Target, a DUF4260 family protein from Streptomyces: MRRRTAWTYRTPWGRTLSATAGLAALYAGVRLGGPRDRLLWTCAVLPDVALLYGAASAPTFDPLPRYAVRPYNVLHSPGVPLVLLGAARAVRSRRPAVAACGWLAHIAVDRAWGYGPRAADGSRL

Starting binder, a nanobody (VHH): QVQLQESGGGLVQPGGSLRLSCAASGLTSHLYAMSWYRQAPGKERELVATTYSVGDGTQYADSVKGRFTISRDNAKNTVSLQMNSLKPEDTAVYYCNLKELRGGHLAAYWGQGTQVTVSS

Here is the predicted structure of the unmutated complex.
């Protein structure tokens, strides 16, 4: 299942498409909240801050400690922020849409840099 | 390359105090965590305390709560561990650890350690 999306962070053209998606998400977020919107940029970095706080006691992150694998994968997968974006659009709420844009941009930029989901044992896929 | 320089270890009597310091150089990110670990002879290395470059969060091992205080100076990228009411059980080599998050990648760095001995 996770291997079927590996092209987005393992192939040059897949990483290019991921970078484009990240820029598009940032552009949408800036259009909705402005270039200095704190919610946008907080959500763009928050998945990594959560990782830092949640797993900083581990001696290494390669492999990622087993307790951190599922939270990492959830925070670095587009499912939840896409649902959040869709719901925000359905009720015409601007703030959740800005948050989703920042969060999606983070995930897309990670894919562009070659980072994807972790296996159950914490190793890179 | 991040480098960690530890200082402040030594010999102290039970009930005494020591202050450990760790200075980091070569950081390339504002997102990092600094921790103290310790390892007594014949034991596994254990986490003592952690502080973060963002927010006011701290974590302590149960065995040191109320006696040890971790603090940071983000301007100098320095962390300190104030150790009060020291017990012989606190005798160990204390290691500074830094985890830096850059571009979605986390790197960990270790100091060489400083000896703390609590003995009569």
């Amino acid at each position: 299942m996770r291997r079927r999306t590996a092209w987005t962070y393992r192939t040059p053209w897949g990483r290019t498409l991921s970078a484009t998606a990240g820029l598009a998400a940032l552009y949408a977020g800036v259009r909705l909240g402005g270039p200095r919107d704190r919610l946008l940029w907080t959500c763009a970095v928050l998945p990594d801050v959560a990782l830092l706080y949640g797993a900083a006691s581990a001696p290494t992150f390669d492999p990622l400690p087993r307790y951190a694998v599922r939270p990492y994968n959830v925070l670095h997968s587009p499912g939840v922020p896409l649902v959040l974006l869709g719901a925000a659009r359905a009720v015409r709420s601007r703030r959740p849409a800005v948050a989703a844009c920042g969060w999606l941009a983070h995930i897309a930029v990670d894919r562009a840099w070659g980072y994807g989901p972790r296996a159950a044992d914490g190793s890179r896929l | 390359q991040v480098q960690l320089q530890e200082s402040g270890g030594g010999l102290v009597q039970p009930g005494g105090s020591l202050r450990l310091s760790c200075a980091a150089s070569g950081l390339t990110s504002h997102l990092y965590a600094m921790s103290w670990y310790r390892q007594a002879p014949g034991k596994e290395r254990e986490l003592v305390a952690t502080t973060y470059s963002v927010g006011d969060g701290t974590q302590y091992a149960d065995s040191v709560k109320g006696r040890f205080t971790i603090s940071r100076d983000n301007a100098k990228n320095t962390v300190s561990l104030q150790m009060n009411s020291l017990k012989p059980e606190d005798t160990a080599v204390y290691y500074c650890n830094l985890k830096e998050l850059r571009g979605g990648h986390l790197a960990a760095y270790w100091g060489q350690g400083t000896q703390v001995t609590v003995s009569s």

The site combines helical and loop residues of the target. The helices contribute Val45, Asp48, Val49, Leu51, Leu52, Tyr53, Ala55 and Tyr72. The loops contribute the stretch from Ala56 to Pro59, along with Phe61, Asp62, Tyr115, Gly116, Arg118 and Arg124. Residues are numbered sequentially along each chain, so nanobody positions follow no antibody numbering scheme.

Every structure and outcome here is a computational prediction, and no binding has been measured. Each variant is made from the best design so far, called the baseline, and compared with it. The first baseline is the starting nanobody, which has no reliable placement on the target.

## Variant 1: L106K

L106K, in CDR3, is predicted to weaken binding. The substitution exchanges a hydrophobic side chain for a flexible, positively charged one. Neither the starting nanobody nor the variant is placed with confidence, so there are no dependable contacts to explain the difference, and the comparison deserves caution. Leu106 stays.

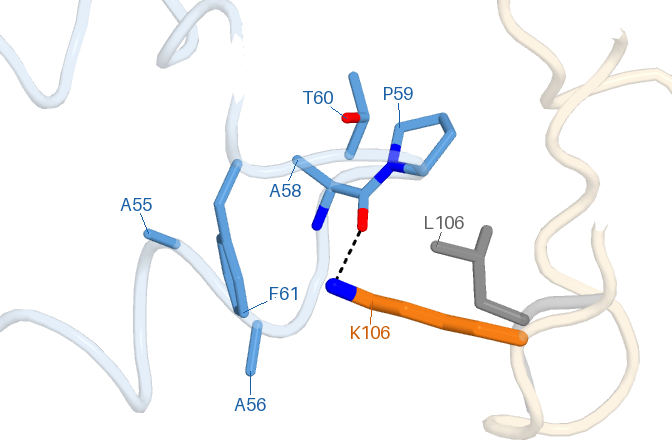
L106K near target Ala56, Thr60 and Phe61, with the old binder laid onto the new pose, the old side chain in gray, the new one in orange and target residues in blue. Throughout, dashed lines are the polar contacts of just the one model drawn; the description keeps to bonds found in a majority of the models.

## Variant 2: H30F

With H30F, in CDR1, predicted affinity increases sharply. The nanobody now takes up a well-defined position, in which Phe30 rests against target Val45. Histidine and phenylalanine both carry flat rings, but the histidine ring has polar nitrogens that favor water or hydrogen-bond partners. A purely hydrocarbon ring is probably the better match for the methyl groups of a valine. H30F becomes the baseline.

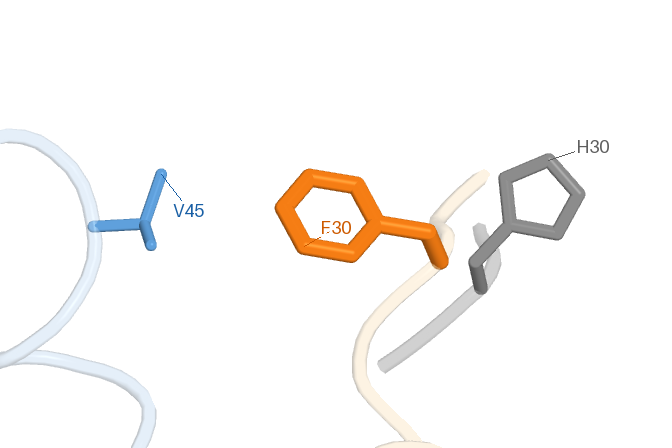
H30F beside target Val45.

## Variant 3: L31Y

L31Y is predicted to weaken binding greatly. In the baseline, the binder's Leu31, next along CDR1, lies against target Asp48. With tyrosine there, the complex loses its defined arrangement. A tyrosine hydroxyl can in principle hydrogen-bond to an aspartate, but the long, rigid ring may not fit the space that leucine occupies against this helix. Leu31 is retained.

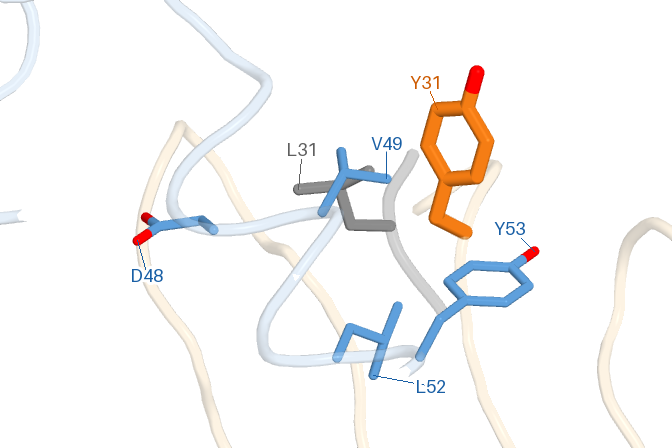
L31Y with target Asp48, Val49, Leu52 and Tyr53.

## Variant 4: V54I

Predicted affinity decreases with V54I, in CDR2. The binder's Val54 touches target Val49 and makes a backbone hydrogen bond to target Tyr53. Ile54 keeps the hydrogen bond but loses the contact with Val49. Isoleucine is only one methylene group larger, yet that seems enough to spoil a close fit, so a larger hydrophobic side chain does not guarantee more contact. The baseline keeps Val54.

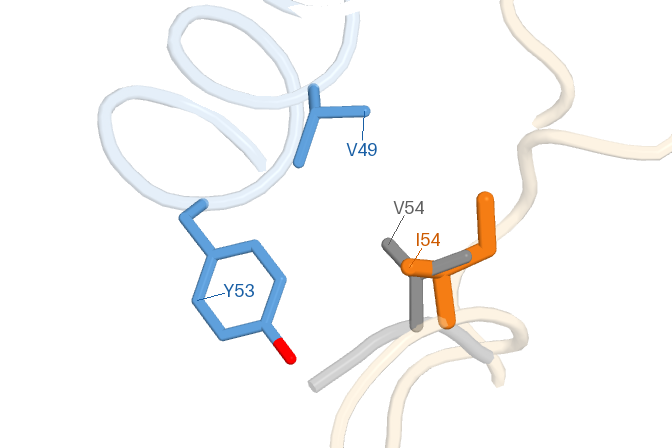
V54I with target Val49 and Tyr53.

## Variant 5: K99R

K99R, in CDR3, is predicted to strengthen binding. Lys99 lies against target Ala56 and donates a hydrogen bond to its backbone. Arg99 bonds to the backbone of both Ala56 and Ala58, and leans on Ser57 instead. The charge is unchanged, so the likely advantage is the broad guanidinium group, which can span neighboring carbonyl oxygens in the target loop.

Other CDR3 contacts shift too. The binder's Gly104 gains backbone hydrogen bonds to target Arg118 and Arg124, and its Leu106 meets target Ala56. Its His105 loses a contact with target Tyr115 and a hydrogen bond to Arg124. The benefit may therefore come partly from the loop resettling. The baseline is now H30F/K99R.

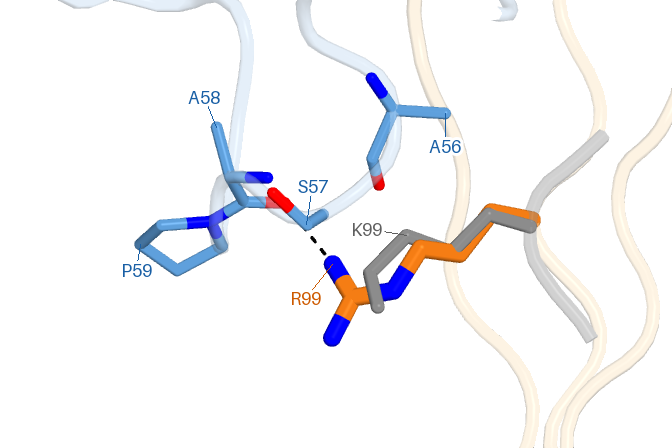
K99R with the target residues from Ala56 to Pro59.

## Variant 6: L101G

L101G causes a steep drop in predicted affinity. The binder's Leu101, in CDR3, nestles among target Asp48, Leu51, Leu52 and Phe61, a largely hydrophobic patch where helix and loop meet. With glycine, the nanobody can no longer be placed reliably. Removing the side chain presumably leaves this patch unfilled, and glycine may also loosen the loop. Leu101 remains in place.

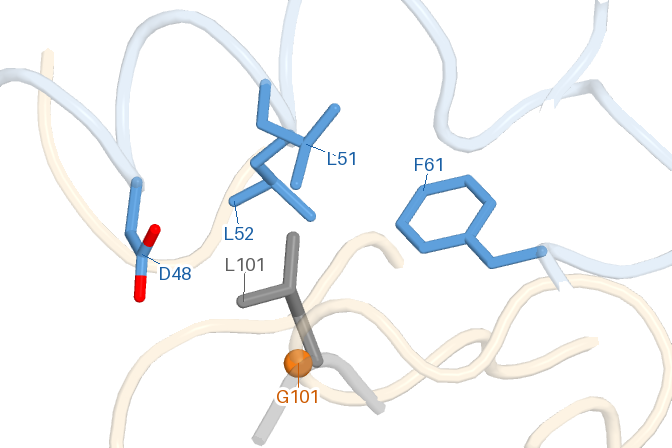
L101G with target Asp48, Leu51, Leu52 and Phe61, the variant laid onto the earlier design's pose.

## Variant 7: G103T

G103T is predicted to weaken binding severely. The binder's Gly103, also in CDR3, only grazes target Asp48, Leu51, Asp110 and Tyr115, and the threonine variant has no trustworthy placement. Such light contact need not mean there is room to spare. The branched threonine side chain may collide with the target, or the loop may need a backbone conformation that glycine adopts most easily. Gly103 is kept.

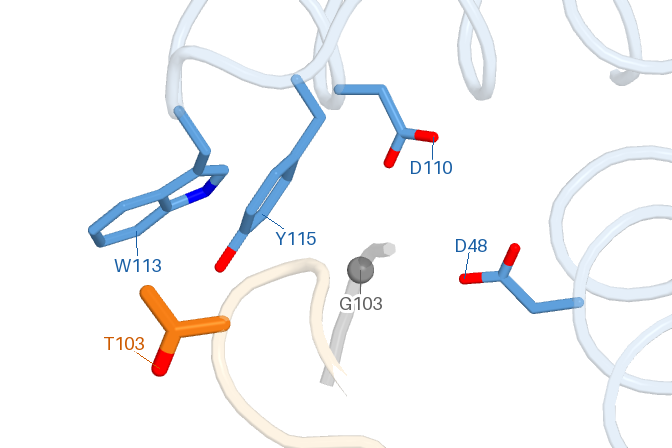
G103T with target Asp48, Asp110, Trp113 and Tyr115, the variant laid onto the earlier design's pose.

## Variant 8: L31W

Predicted affinity falls sharply with L31W. As with tyrosine, the contact between the binder's Leu31 and target Asp48 gives way to an uncertain complex. Tryptophan is bulkier still, and the shared result suggests that large aromatic rings do not fit here, even though a ring suits neighboring position 30. The baseline is unchanged.

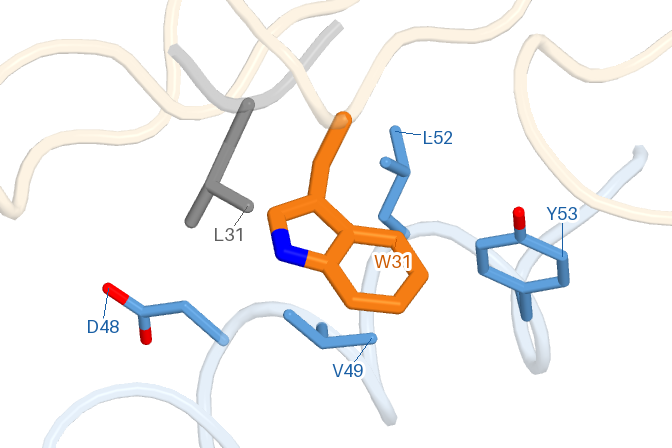
L31W with target Asp48, Val49, Leu52 and Tyr53.

## Variant 9: Y52D

Y52D, in CDR2, is predicted to make binding much weaker. The binder's Tyr52 lies across target Leu52 and Tyr53, and with aspartate the nanobody has no settled position. The substitution removes a broad aromatic surface and brings a short, charged side chain toward nonpolar ones. Both the lost contact and the cost of drawing a carboxylate out of water could contribute. The binder keeps Tyr52.

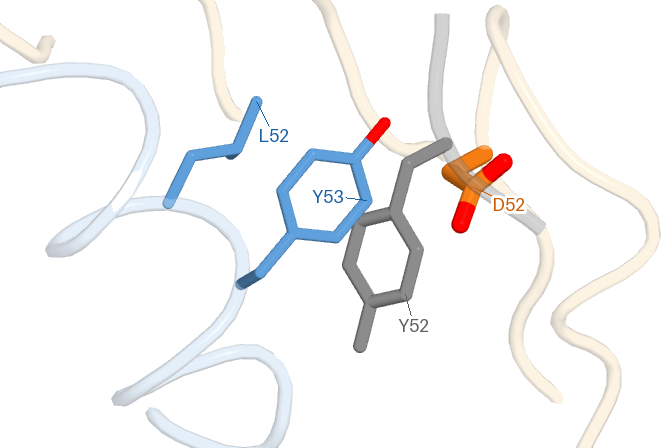
Y52D in the binder, beside target Leu52 and Tyr53.

## Variant 10: F30D

F30D brings a large decrease in predicted affinity. The contact between the binder's Phe30 and target Val45 is gone, and the placement is again uncertain, as it is with the original histidine. Of the residues tried here, only the nonpolar one supports a defined complex, which suggests that Val45 needs a hydrophobic partner. Phe30 stays.

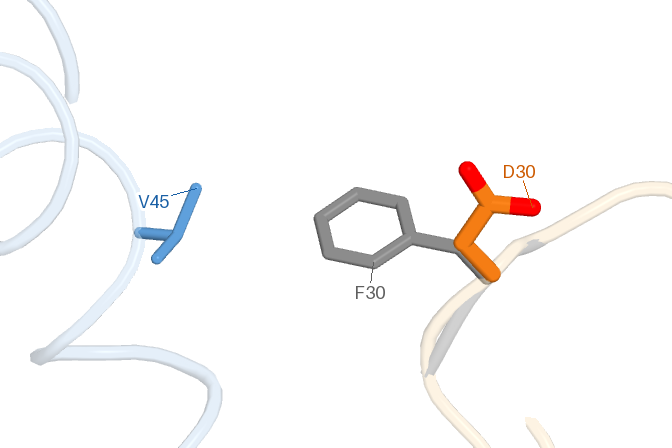
F30D beside target Val45, the variant laid onto the earlier design's pose.

## Variant 11: G104D

G104D, in CDR3, is predicted to strengthen binding. Gly104 reaches target Arg118 and Arg124 only through backbone hydrogen bonds. Asp104 keeps the backbone bond to Arg118, forms salt bridges with both arginines, and sits against target Tyr72 and Tyr115. The gain plausibly comes from placing a negative charge where the target presents positive ones. In contrast to the binder's positions 30 and 52, this position offers a carboxylate suitable partners. H30F/K99R/G104D becomes the baseline.

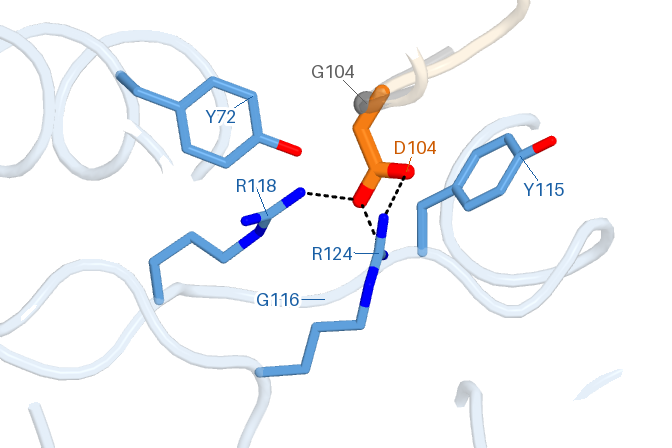
G104D with target Tyr72, Tyr115, Arg118 and Arg124.

## Variant 12: L106I

L106I leaves predicted affinity essentially unchanged. The binder's Leu106 touches target Ala56 and Phe61, while Ile106 touches these and Thr60 as well. The two side chains have the same volume and similar hydrophobicity, and this spot appears to accept either shape. The added contact brings no clear benefit, so Leu106 is retained.

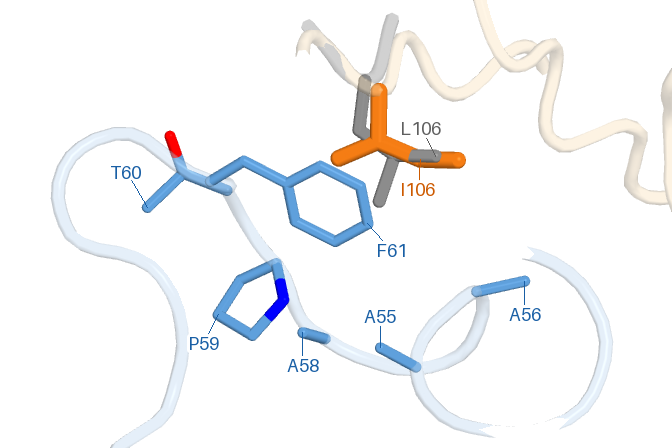
L106I with target Ala56, Thr60 and Phe61.

## Variant 13: L31I

With L31I, predicted affinity decreases. The complex stays well defined, but the side chain changes partners: the binder's Leu31 contacts target Asp48, whereas Ile31 contacts target Leu52. Pairing with a leucine might look like the better chemistry, yet it does not pay off. Isoleucine branches closer to the backbone, and together with the larger losses for tyrosine and tryptophan, this suggests that the position is sensitive to shape as well as size. Leu31 stays.

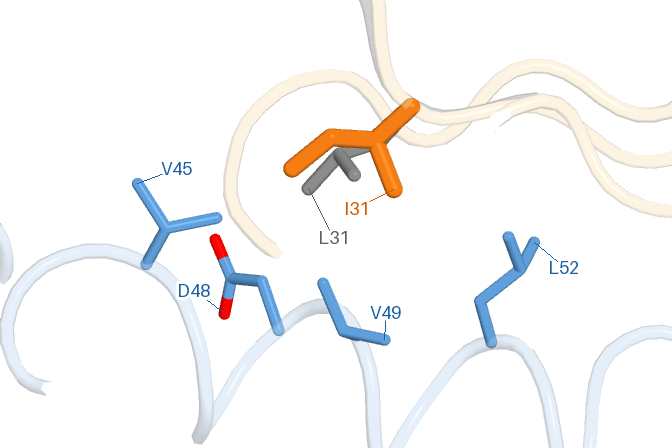
L31I with target Val45, Asp48, Val49 and Leu52.

## Variant 14: D104L

D104L is predicted to weaken binding substantially. Leu104 still lies against target Tyr72 and Tyr115, but the salt bridges with Arg118 and Arg124 disappear, as does the backbone hydrogen bond to Arg118. Leucine resembles aspartate in its branching and lacks the charge, so the comparison points to the polar interactions as the main contribution of Asp104. Contact with the tyrosines does not make up for them. Asp104 is kept.

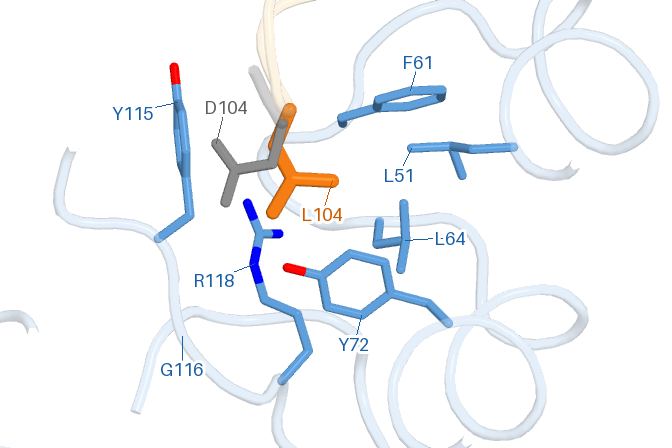
D104L with target Phe61, Tyr72, Tyr115 and Arg118.

## Variant 15: L106M

L106M has no appreciable effect on predicted affinity. The binder's Met106 keeps the contact that leucine makes with target Phe61 and gives up the one with Ala56. Leucine, isoleucine and methionine thus perform alike, and all reach Phe61, suggesting that hydrophobic character matters more here than exact shape. The predicted loss with lysine fits that reading, though it comes from an uncertain complex. The baseline keeps Leu106.

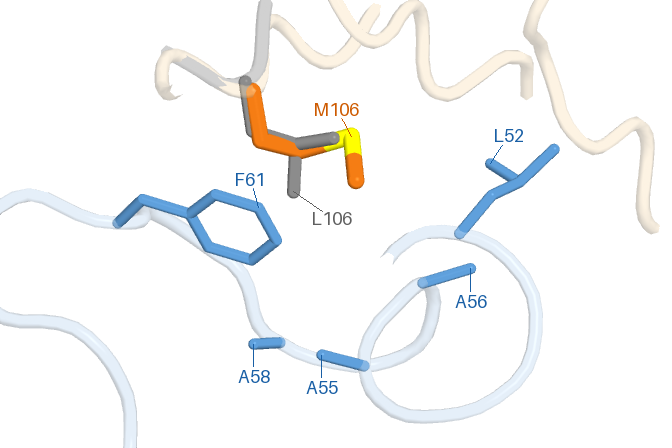
L106M with target Leu52, Ala56 and Phe61.

## The final design

The best design is H30F/K99R/G104D. It is predicted to bind far more strongly than the starting nanobody, and its interface is modelled with confidence.

Final sequence: QVQLQESGGGLVQPGGSLRLSCAASGLTSFLYAMSWYRQAPGKERELVATTYSVGDGTQYADSVKGRFTISRDNAKNTVSLQMNSLKPEDTAVYYCNLRELRGDHLAAYWGQGTQVTVSS

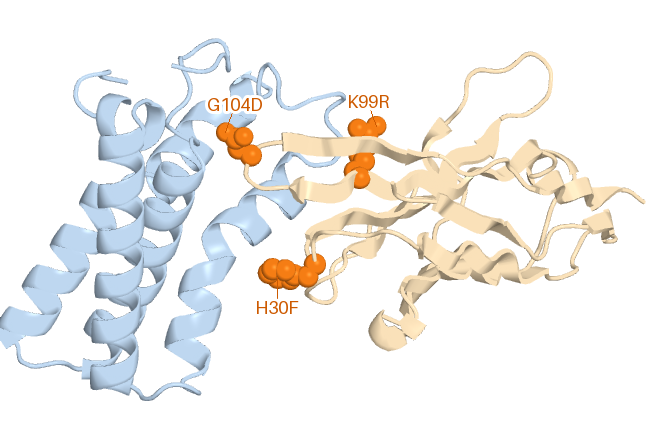
The whole final complex, with the target in pale blue, the binder in pale orange and the side chains from H30F/K99R/G104D as orange spheres.

## What this target wants from a binder

Along the target helix, the predictions favor closely fitted, largely nonpolar side chains. The binder's Phe30 covers Val45, its Leu31 meets Asp48, its Tyr52 lies over Leu52 and Tyr53, and its Val54 fits against Val49. The binder's Leu101 fills the patch around target Leu51, Leu52 and Phe61. Backbone hydrogen bonds from the binder's Val54 and Gly57 to target Tyr53 accompany these contacts, although Gly57 is untested.

At the target loops, the predictions favor specific polar partners: arginine at binder position 99 for the backbone of Ala56 and Ala58, and aspartate at 104 for Arg118 and Arg124. The binder's His105, also untested, hydrogen-bonds to Arg124 in the final complex. Position 106 accepts leucine, isoleucine or methionine against target Phe61.

The predictions argue against aspartate at binder positions 30 and 52, large aromatic rings at 31, and even the conservative change to isoleucine at 31 or 54. They also disfavor removing the side chain at 101, replacing Gly103 with threonine, trading the charge at 104 for a hydrophobic group and, less certainly, placing lysine at 106.